Mutations in a minibinder designed against a Vibrionaceae winged helix-turn-helix protein

The target was a winged helix-turn-helix domain-containing protein from Vibrionaceae.

Target sequence: MAIIAPIPRGERRRMKKAIQTTKDKDYARRLIALMQLHEGKTIVDVCRIISAARSSVGRWIDWFTQGGMDALHALPVGRPPTLPVSEMCAMLTILVQFSPQDFGYQRSRWSTELLTMQLNDVFQSTVAASTVRRWLPVSG

Starting binder sequence: MSAEEKALEELVELYEEYLARVKESGKISPELMNEFLRDVEKLFAKYGPYPEVAIVAIEMLKELKRIAKLQ

In silico complex, binder last:
Amino acid sequence: MAIIAPIPRGERRRMKKAIQTTKDKDYARRLIALMQLHEGKTIVDVCRIISAARSSVGRWIDWFTQGGMDALHALPVGRPPTLPVSEMCAMLTILVQFSPQDFGYQRSRWSTELLTMQLNDVFQSTVAASTVRRWLPVSG
Amino acid sequence: MSAEEKALEELVELYEEYLARVKESGKISPELMNEFLRDVEKLFAKYGPYPEVAIVAIEMLKELKRIAKLQ
């Protein structure tokens, strides 16, 4: 079982560039850790390779899952994003119990795009569909 | 009383609790929003999922956010 969701190629490219250019050694370590998990290494292997505690790697996985590579900045630049991710995920759990027609859409089945539109309406936000797709365990 | 009507009645009671907390604190924190949504999920587990109840709950969440901004 994969420890993290697959990282999209575009994001991986940006992560590799950031590893090469950042002056923040801790940010680089966290990026490298997530890249190794993407490649299928275990948490134990990653902890050994980057000399990090298991609890630290667990937190980085949580930060990355919620806010992508930018969330791996643990201080002002890299603090968690302002998006209400856990609340949006809770709302997704509610929405999937209904049809899009119940909320005024003309389609009978949810898509990531429709769920994103509904989430953005509820939260008055501008989250991209690609971000919402990462929160969904299986594409419908 | 129907299950939908019972669910709406309980939703109103739930909303009143969260409204009081938002007015007292002047904020709607991520934790508070998540608690509200979990309680709504419990309502659907208890009474079944009704679209009208979900729509009202969503409007209640939006209203809590609006009131928090006015504080």
């Amino acid at each position: 079982m994969a420890i993290i969701a697959p990282i999209p190629r575009g994001e991986r490219r940006r992560m590799k560039k950031a590893i090469q250019t950042t002056k923040d050694k801790d940010y680089a370590r966290r990026l490298i850790a997530l890249m190794q998990l993407h490649e299928g290494k275990t948490i134990v292997d990653v902890c050994r390779i980057i000399s990090a505690a298991r609890s630290s790697v667990g937190r980085w996985i949580d930060w990355f899952t919620q806010g992508g590579m930018d969330a791996l900045h643990a201080l002002p630049v890299g603090r968690p994003p302002t998006l209400p991710v856990s609340e949006m995920c809770a709302m997704l759990t509610i929405l999937v119990q209904f049809s899009p027609q119940d909320f005024g859409y003309q389609r009978s089945r949810w898509s990531t795009e429709l769920l994103t539109m509904q989430l953005n309406d509820v939260f008055q936000s501008t989250v991209a569909a690609s971000t919402v797709r990462r929160w969904l365990p299986v594409s419908g | 009383m129907s299950a939908e009507e019972k669910a709406l009645e309980e939703l109103v009671e739930l909303y009143e609790e969260y409204l009081a907390r938002v007015k007292e604190s002047g904020k709607i924190s991520p934790e508070l929003m998540n608690e509200f949504l979990r309680d709504v999920e419990k309502l659907f587990a208890k009474y079944g999922p009704y679209p009208e109840v979900a729509i009202v709950a969503i409007e209640m969440l939006k209203e809590l956010k609006r009131i928090a901004k006015l504080q």

All structures and effects on binding were computed, and none was measured.

1. With E24A and N34Y in place, the binder was predicted to outperform the starting design. Position 24, in helix 1, made no stable contact as either residue. In helix 2, N34 had rested against target S86 and E87; the larger tyrosine also reached A90, and binder L37 gained contact with target M91. Wider coverage of this target helix was the likelier source of the gain. The variant became the current lead.

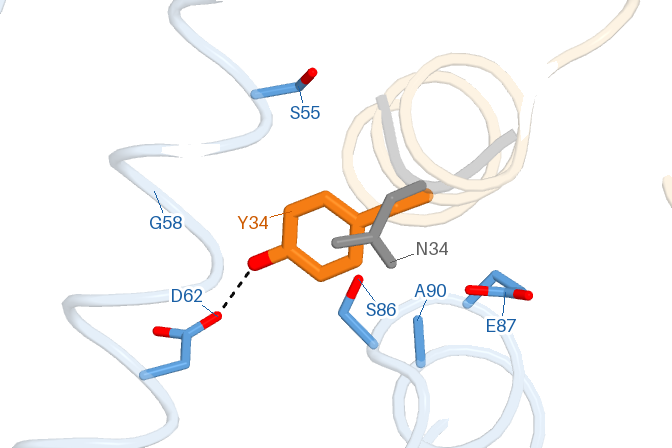
N34Y near target S86, E87 and A90, with the old side chain gray, the new one orange and target residues blue. Each close-up shows one of several predicted models, with close polar atoms joined by dashes; the description keeps to bonds found in a majority of the models.

2. M33Y, L37F, F44Q and K62N versus the current lead gave the lead a large advantage in predicted binding. The variant could not be placed reliably on the target. In the lead, helix 2 residues M33, L37 and F44 had covered a largely nonpolar strip including target M91, I94, F98 and F123, while K62 in helix 3 paired with target D121. Crowding, added polarity or the lost charge could each have contributed.

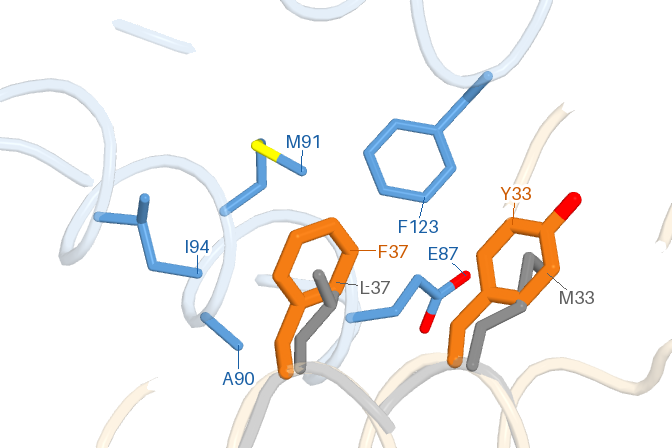
L37F and M33Y overlaid on the lead's pose, near target E87, A90, M91, I94 and F123.

3. Binding was modelled for the E31S and Y34N variant, and the result was a large loss relative to the current lead. S31 in helix 2 only grazed target E87, and the restored asparagine scarcely reached S86, E87 and A90, which tyrosine had covered. Binder M33 and E41 also lost target F123 and T93, respectively. Together with round 1, this suggested that the ring at position 34 mattered, although neither round isolated it.

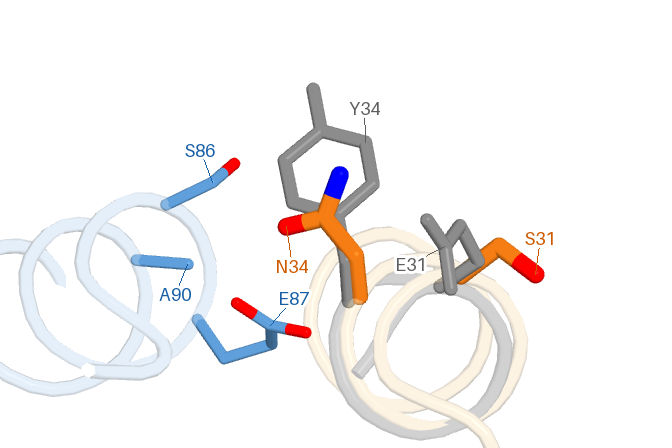
Y34N and E31S near target S86, E87 and A90.

4. Carrying F44I and K65R, the binder was predicted to surpass the current lead. I44 kept the phenylalanine's contacts with target I94 and F98. In helix 3, K65 had hydrogen-bonded to the backbone of target F123; arginine instead lay against that residue and formed a salt bridge with target E87, plausibly a better use of a long cationic side chain. Binder A54 gained target F103, while M33 lost F123. Both mutations were carried forward.

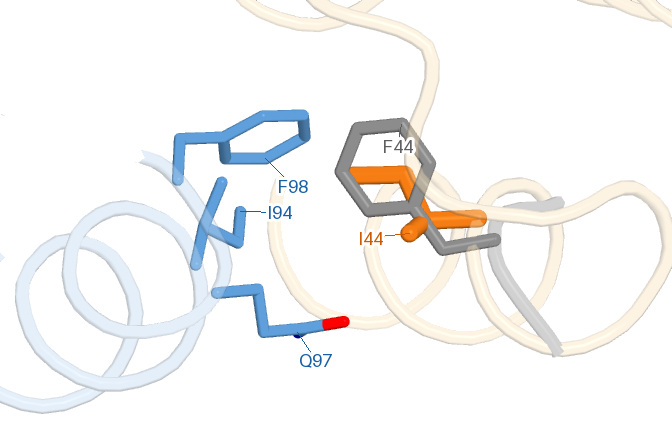
F44I near target I94, Q97 and F98.

5. E13R and E41D versus the current lead ended in a predicted tie. Position 13 in helix 1 stayed off the interface. The shorter acid at position 41 in helix 2 exchanged packing on target T93 for a hydrogen bond to Q97, and binder I44 lost target I94. These changes may have offset each other, and the lead was retained.

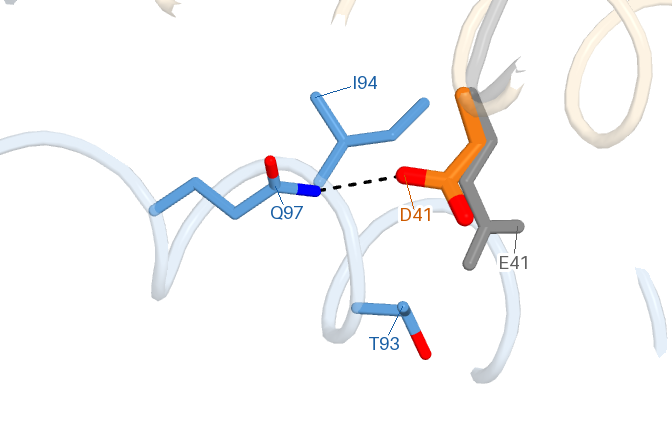
E41D near target T93, I94 and Q97.

6. For the Y50H, I55F, L61R and K62I variant, modelled binding fell far below that of the current lead. Loop residue 50 remained marginal. In helix 3, F55 added target D102, and R61 gained a salt bridge to target E87 and a hydrogen bond to the V122 backbone. However, I62 gave up the lysine's contacts with target D121 and V122, binder A54 and I58 lost target F103, and R65 no longer lay against target F123. The new polar bonds apparently could not make up for these losses.

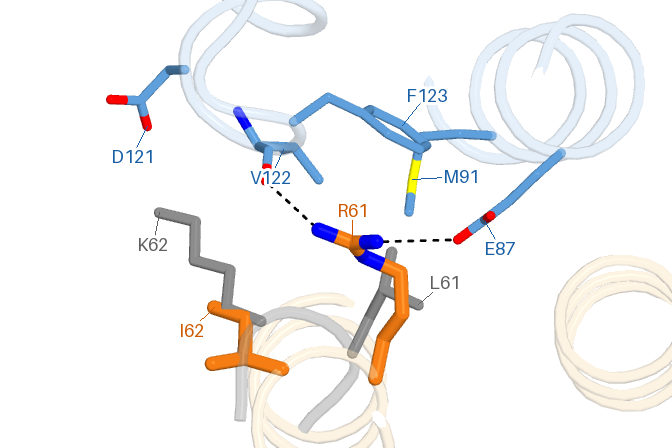
L61R and K62I near target E87, M91, D121, V122 and F123.

7. With I44V and P49K in place, the binder was predicted to match the current lead. The smaller valine left target I94 and only brushed Q97 and F98. In the following loop, lysine kept the proline's contact with target F98 and added Q97, perhaps compensating. Neither mutation was kept.

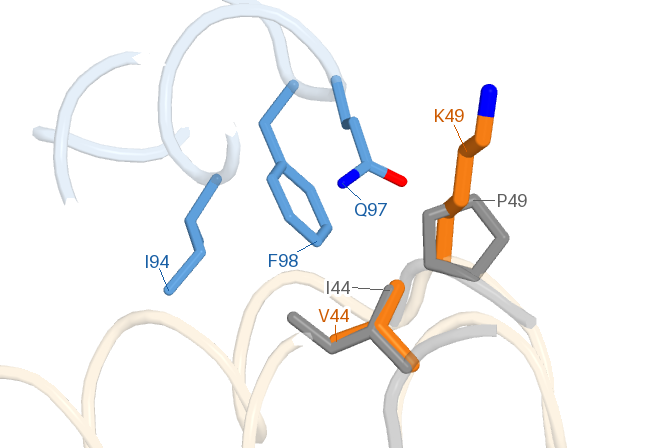
I44V and P49K near target I94, Q97 and F98.

8. E9M and K69A versus the current lead gave neither design a predicted advantage. Position 9 in helix 1 and position 69 in helix 3 had no lasting target contact before or after, consistent with the tie. Binder I44 again lost target I94, and the lead stood.

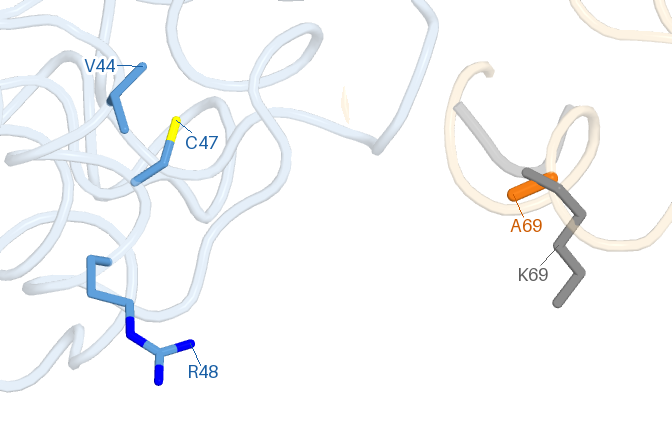
K69A with target V44, C47 and R48.

9. Binding was computed for the Y50F and R65I variant, and the result was a large loss against the current lead. Either ring at position 50 merely skimmed target F98. Isoleucine at 65, short and uncharged, lost both the salt bridge to target E87 and the packing on F123, only grazing V122. This made R65I the more probable cause.

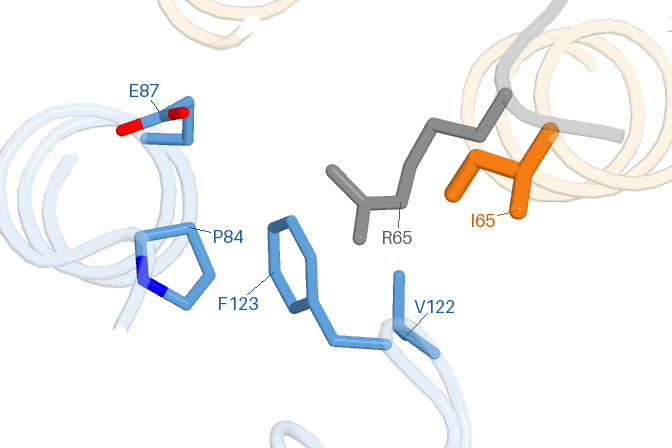
R65I near target P84, E87, V122 and F123.

10. With A54F and I55M in helix 3, the binder was predicted to underperform the current lead by a wide margin. F54 added target M91, I94 and L95 to the alanine's F98 and F103. Yet M55 and binder I58 both lost target F103, and binder I44 and K62 lost target I94 and V122, respectively. The bulky ring may have propped the helix away from the surface, gaining contacts at its neighbors' expense.

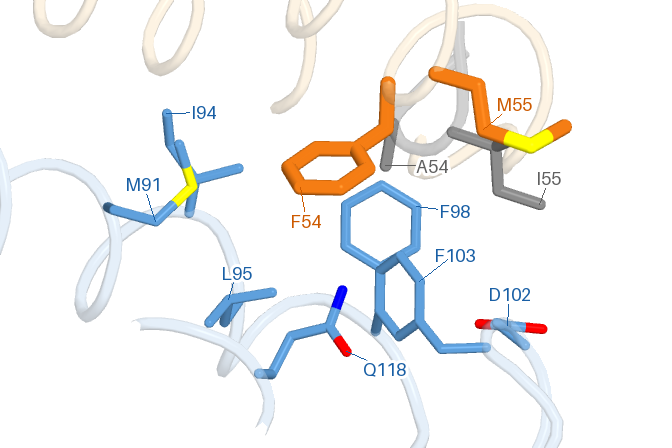
A54F and I55M near target M91, I94, L95, F98 and F103.

11. L37Y and P49Y versus the current lead strongly favored the lead in predicted binding. No dependable complex emerged. L37 had sat among target E87, A90, M91 and I94, and P49 against F98. Position 49 had accepted lysine, whereas both variants with a ring at 37 lacked a reliable pose, suggesting that this site had little spare room.

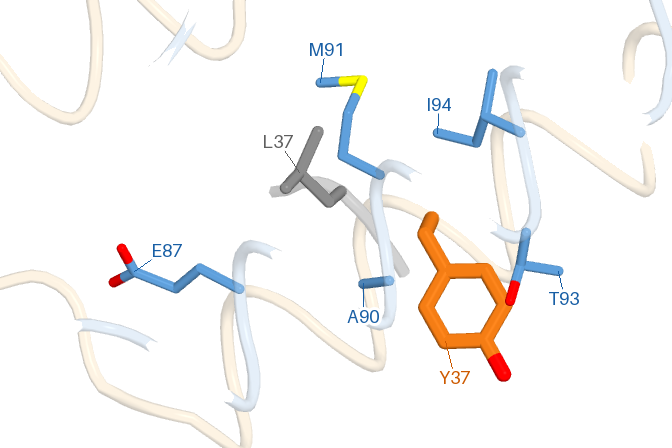
L37Y overlaid on the lead's pose, near target E87, A90, M91 and I94.

12. For the E52R, I55N, L61F and K62Q variant, the modelled result was a gain over the current lead. All four lay in helix 3, with position 52 off the interface. N55 stayed against target F103 and added a hydrogen bond to the D102 backbone. Leucine at 61 had touched only target F123, whereas phenylalanine also covered E87, M91 and V122. Q62 replaced the salt bridge to target D121 with hydrogen bonds to the backbone of D121 and V122. Fuller packing and amides suited to exposed backbone could both have helped. Binder I44 lost target I94. This variant became the lead.

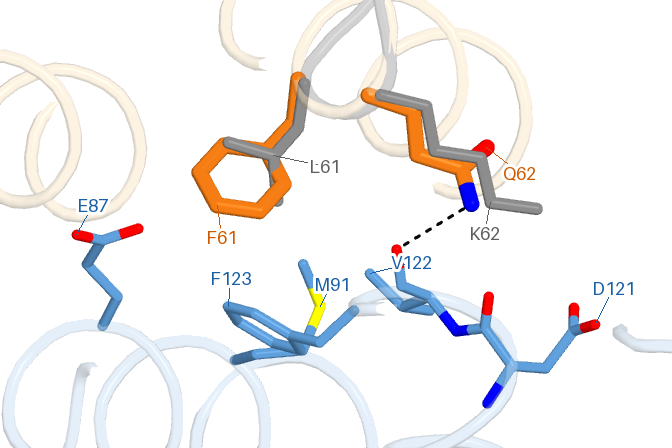
L61F and K62Q near target E87, M91, D121, V122 and F123.

13. With P30S and I44L in place, the binder was predicted to equal the current lead. In helix 2, S30 hydrogen-bonded to target E87, which proline had hardly reached, and L44 met target F98 as isoleucine had. The added bond brought no evident benefit, and neither mutation was adopted.

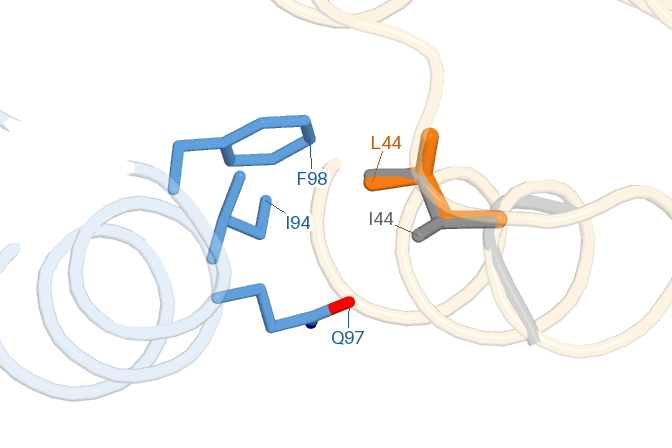
I44L near target I94, Q97 and F98.

14. M1P and E41D versus the current lead produced a tie in predicted binding. The binder's first residue made no stable contact in either form. D41 traded packing on target T93 and I94 for the Q97 hydrogen bond, apparently an even exchange. The lead was unchanged.

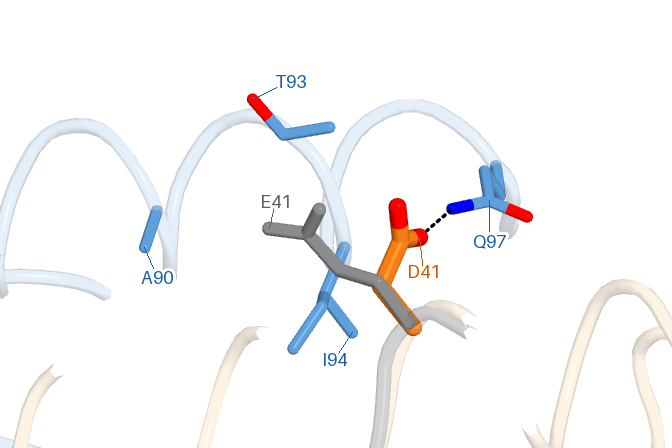
E41D near target A90, T93, I94 and Q97.

15. Binding was modelled for the Y18T and E41D variant, and the result was parity with the current lead, which was kept. Position 18 in helix 1 engaged the target as neither tyrosine nor threonine, and D41 again turned from target T93 and I94 to Q97.

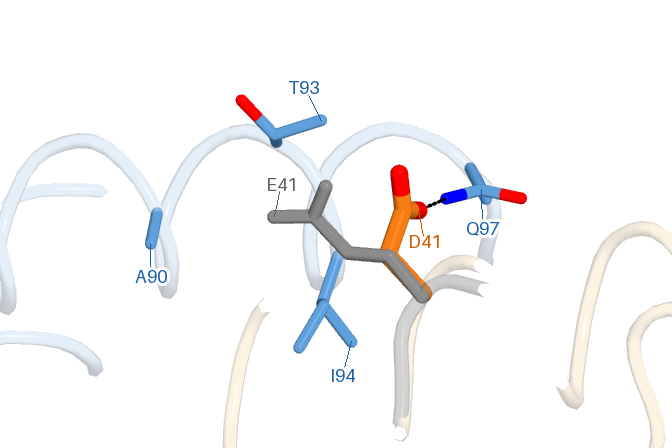
E41D with target T93, I94 and Q97.

16. Bearing E41D and Y50F, the binder was predicted to match the current lead and did not replace it. D41 made the same exchange, and F50, like tyrosine, only brushed target F98. Tolerance of Y50F here strengthened the inference that R65I had caused the loss in round 9, albeit on an earlier lead.

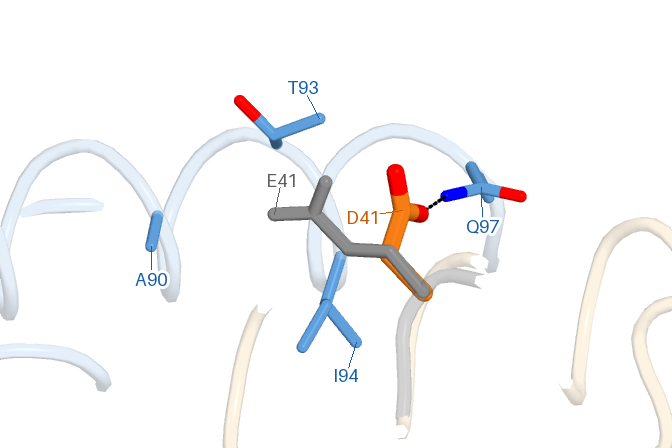
E41D beside target A90, T93, I94 and Q97.

17. E41M and I58D versus the current lead left the lead far ahead in predicted binding. The variant's placement was uncertain. E41 had lain against target T93 and I94, and I58 in helix 3 against the hydrophobic target M91, F103 and V122. Burying a carboxylate among the latter would be costly, so I58D was the stronger suspect, though it was not tested alone.

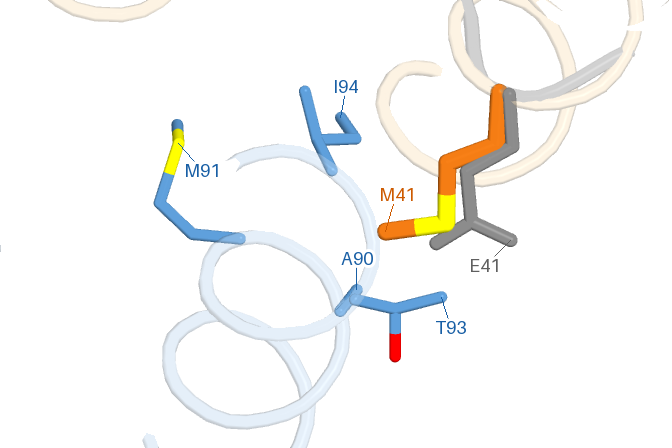
E41M overlaid on the lead's pose, near target A90, M91, T93 and I94.

18. For the M33L and E41D variant, computed binding was on a par with the current lead. Leucine preserved the methionine's contact with target E87, and D41 once more bonded to Q97 in place of packing on T93 and I94. Neither mutation was retained.

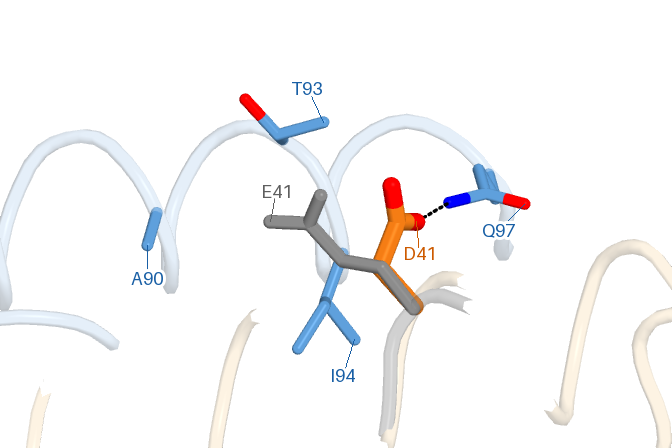
E41D alongside target A90, T93, I94 and Q97.

The best design came from round 12 and carried E24A, N34Y, F44I, E52R, I55N, L61F, K62Q and K65R. Its interface was modelled with confidence, and it was predicted to bind far better than the starting design.

Final binder sequence: MSAEEKALEELVELYEEYLARVKASGKISPELMYEFLRDVEKLIAKYGPYPRVANVAIEMFQELRRIAKLQ

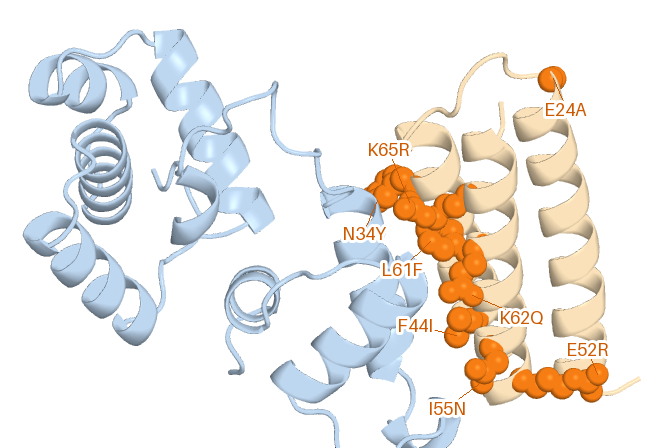
The final complex, with the target pale blue, the binder pale orange and side chains that differ from the start as orange spheres.

The predictions favored a hydrophobic center, supplied by binder helices 2 and 3, over target M91, I94, F98, F103, V122 and F123. On the binder, this meant aliphatic residues at 37, 40 and 58, a small residue at 54, and rings at 34, over target S86, E87 and A90, and at 61, beside target M91 and F123. Around this center they favored arginine at 65 to pair with target E87, and amides at 55 and 62 to bond to the backbone of target D102, D121 and V122. Binder position 44 accepted several aliphatic residues and 41 either acid, while the changes tried in helix 1 made no evident difference.

The features to avoid, all inferred from combined mutations, were rings at binder positions 37 or 54, charge at 58 or 61, and loss of Y34 or R65. Added contacts did not improve predicted binding when the surrounding packing was lost.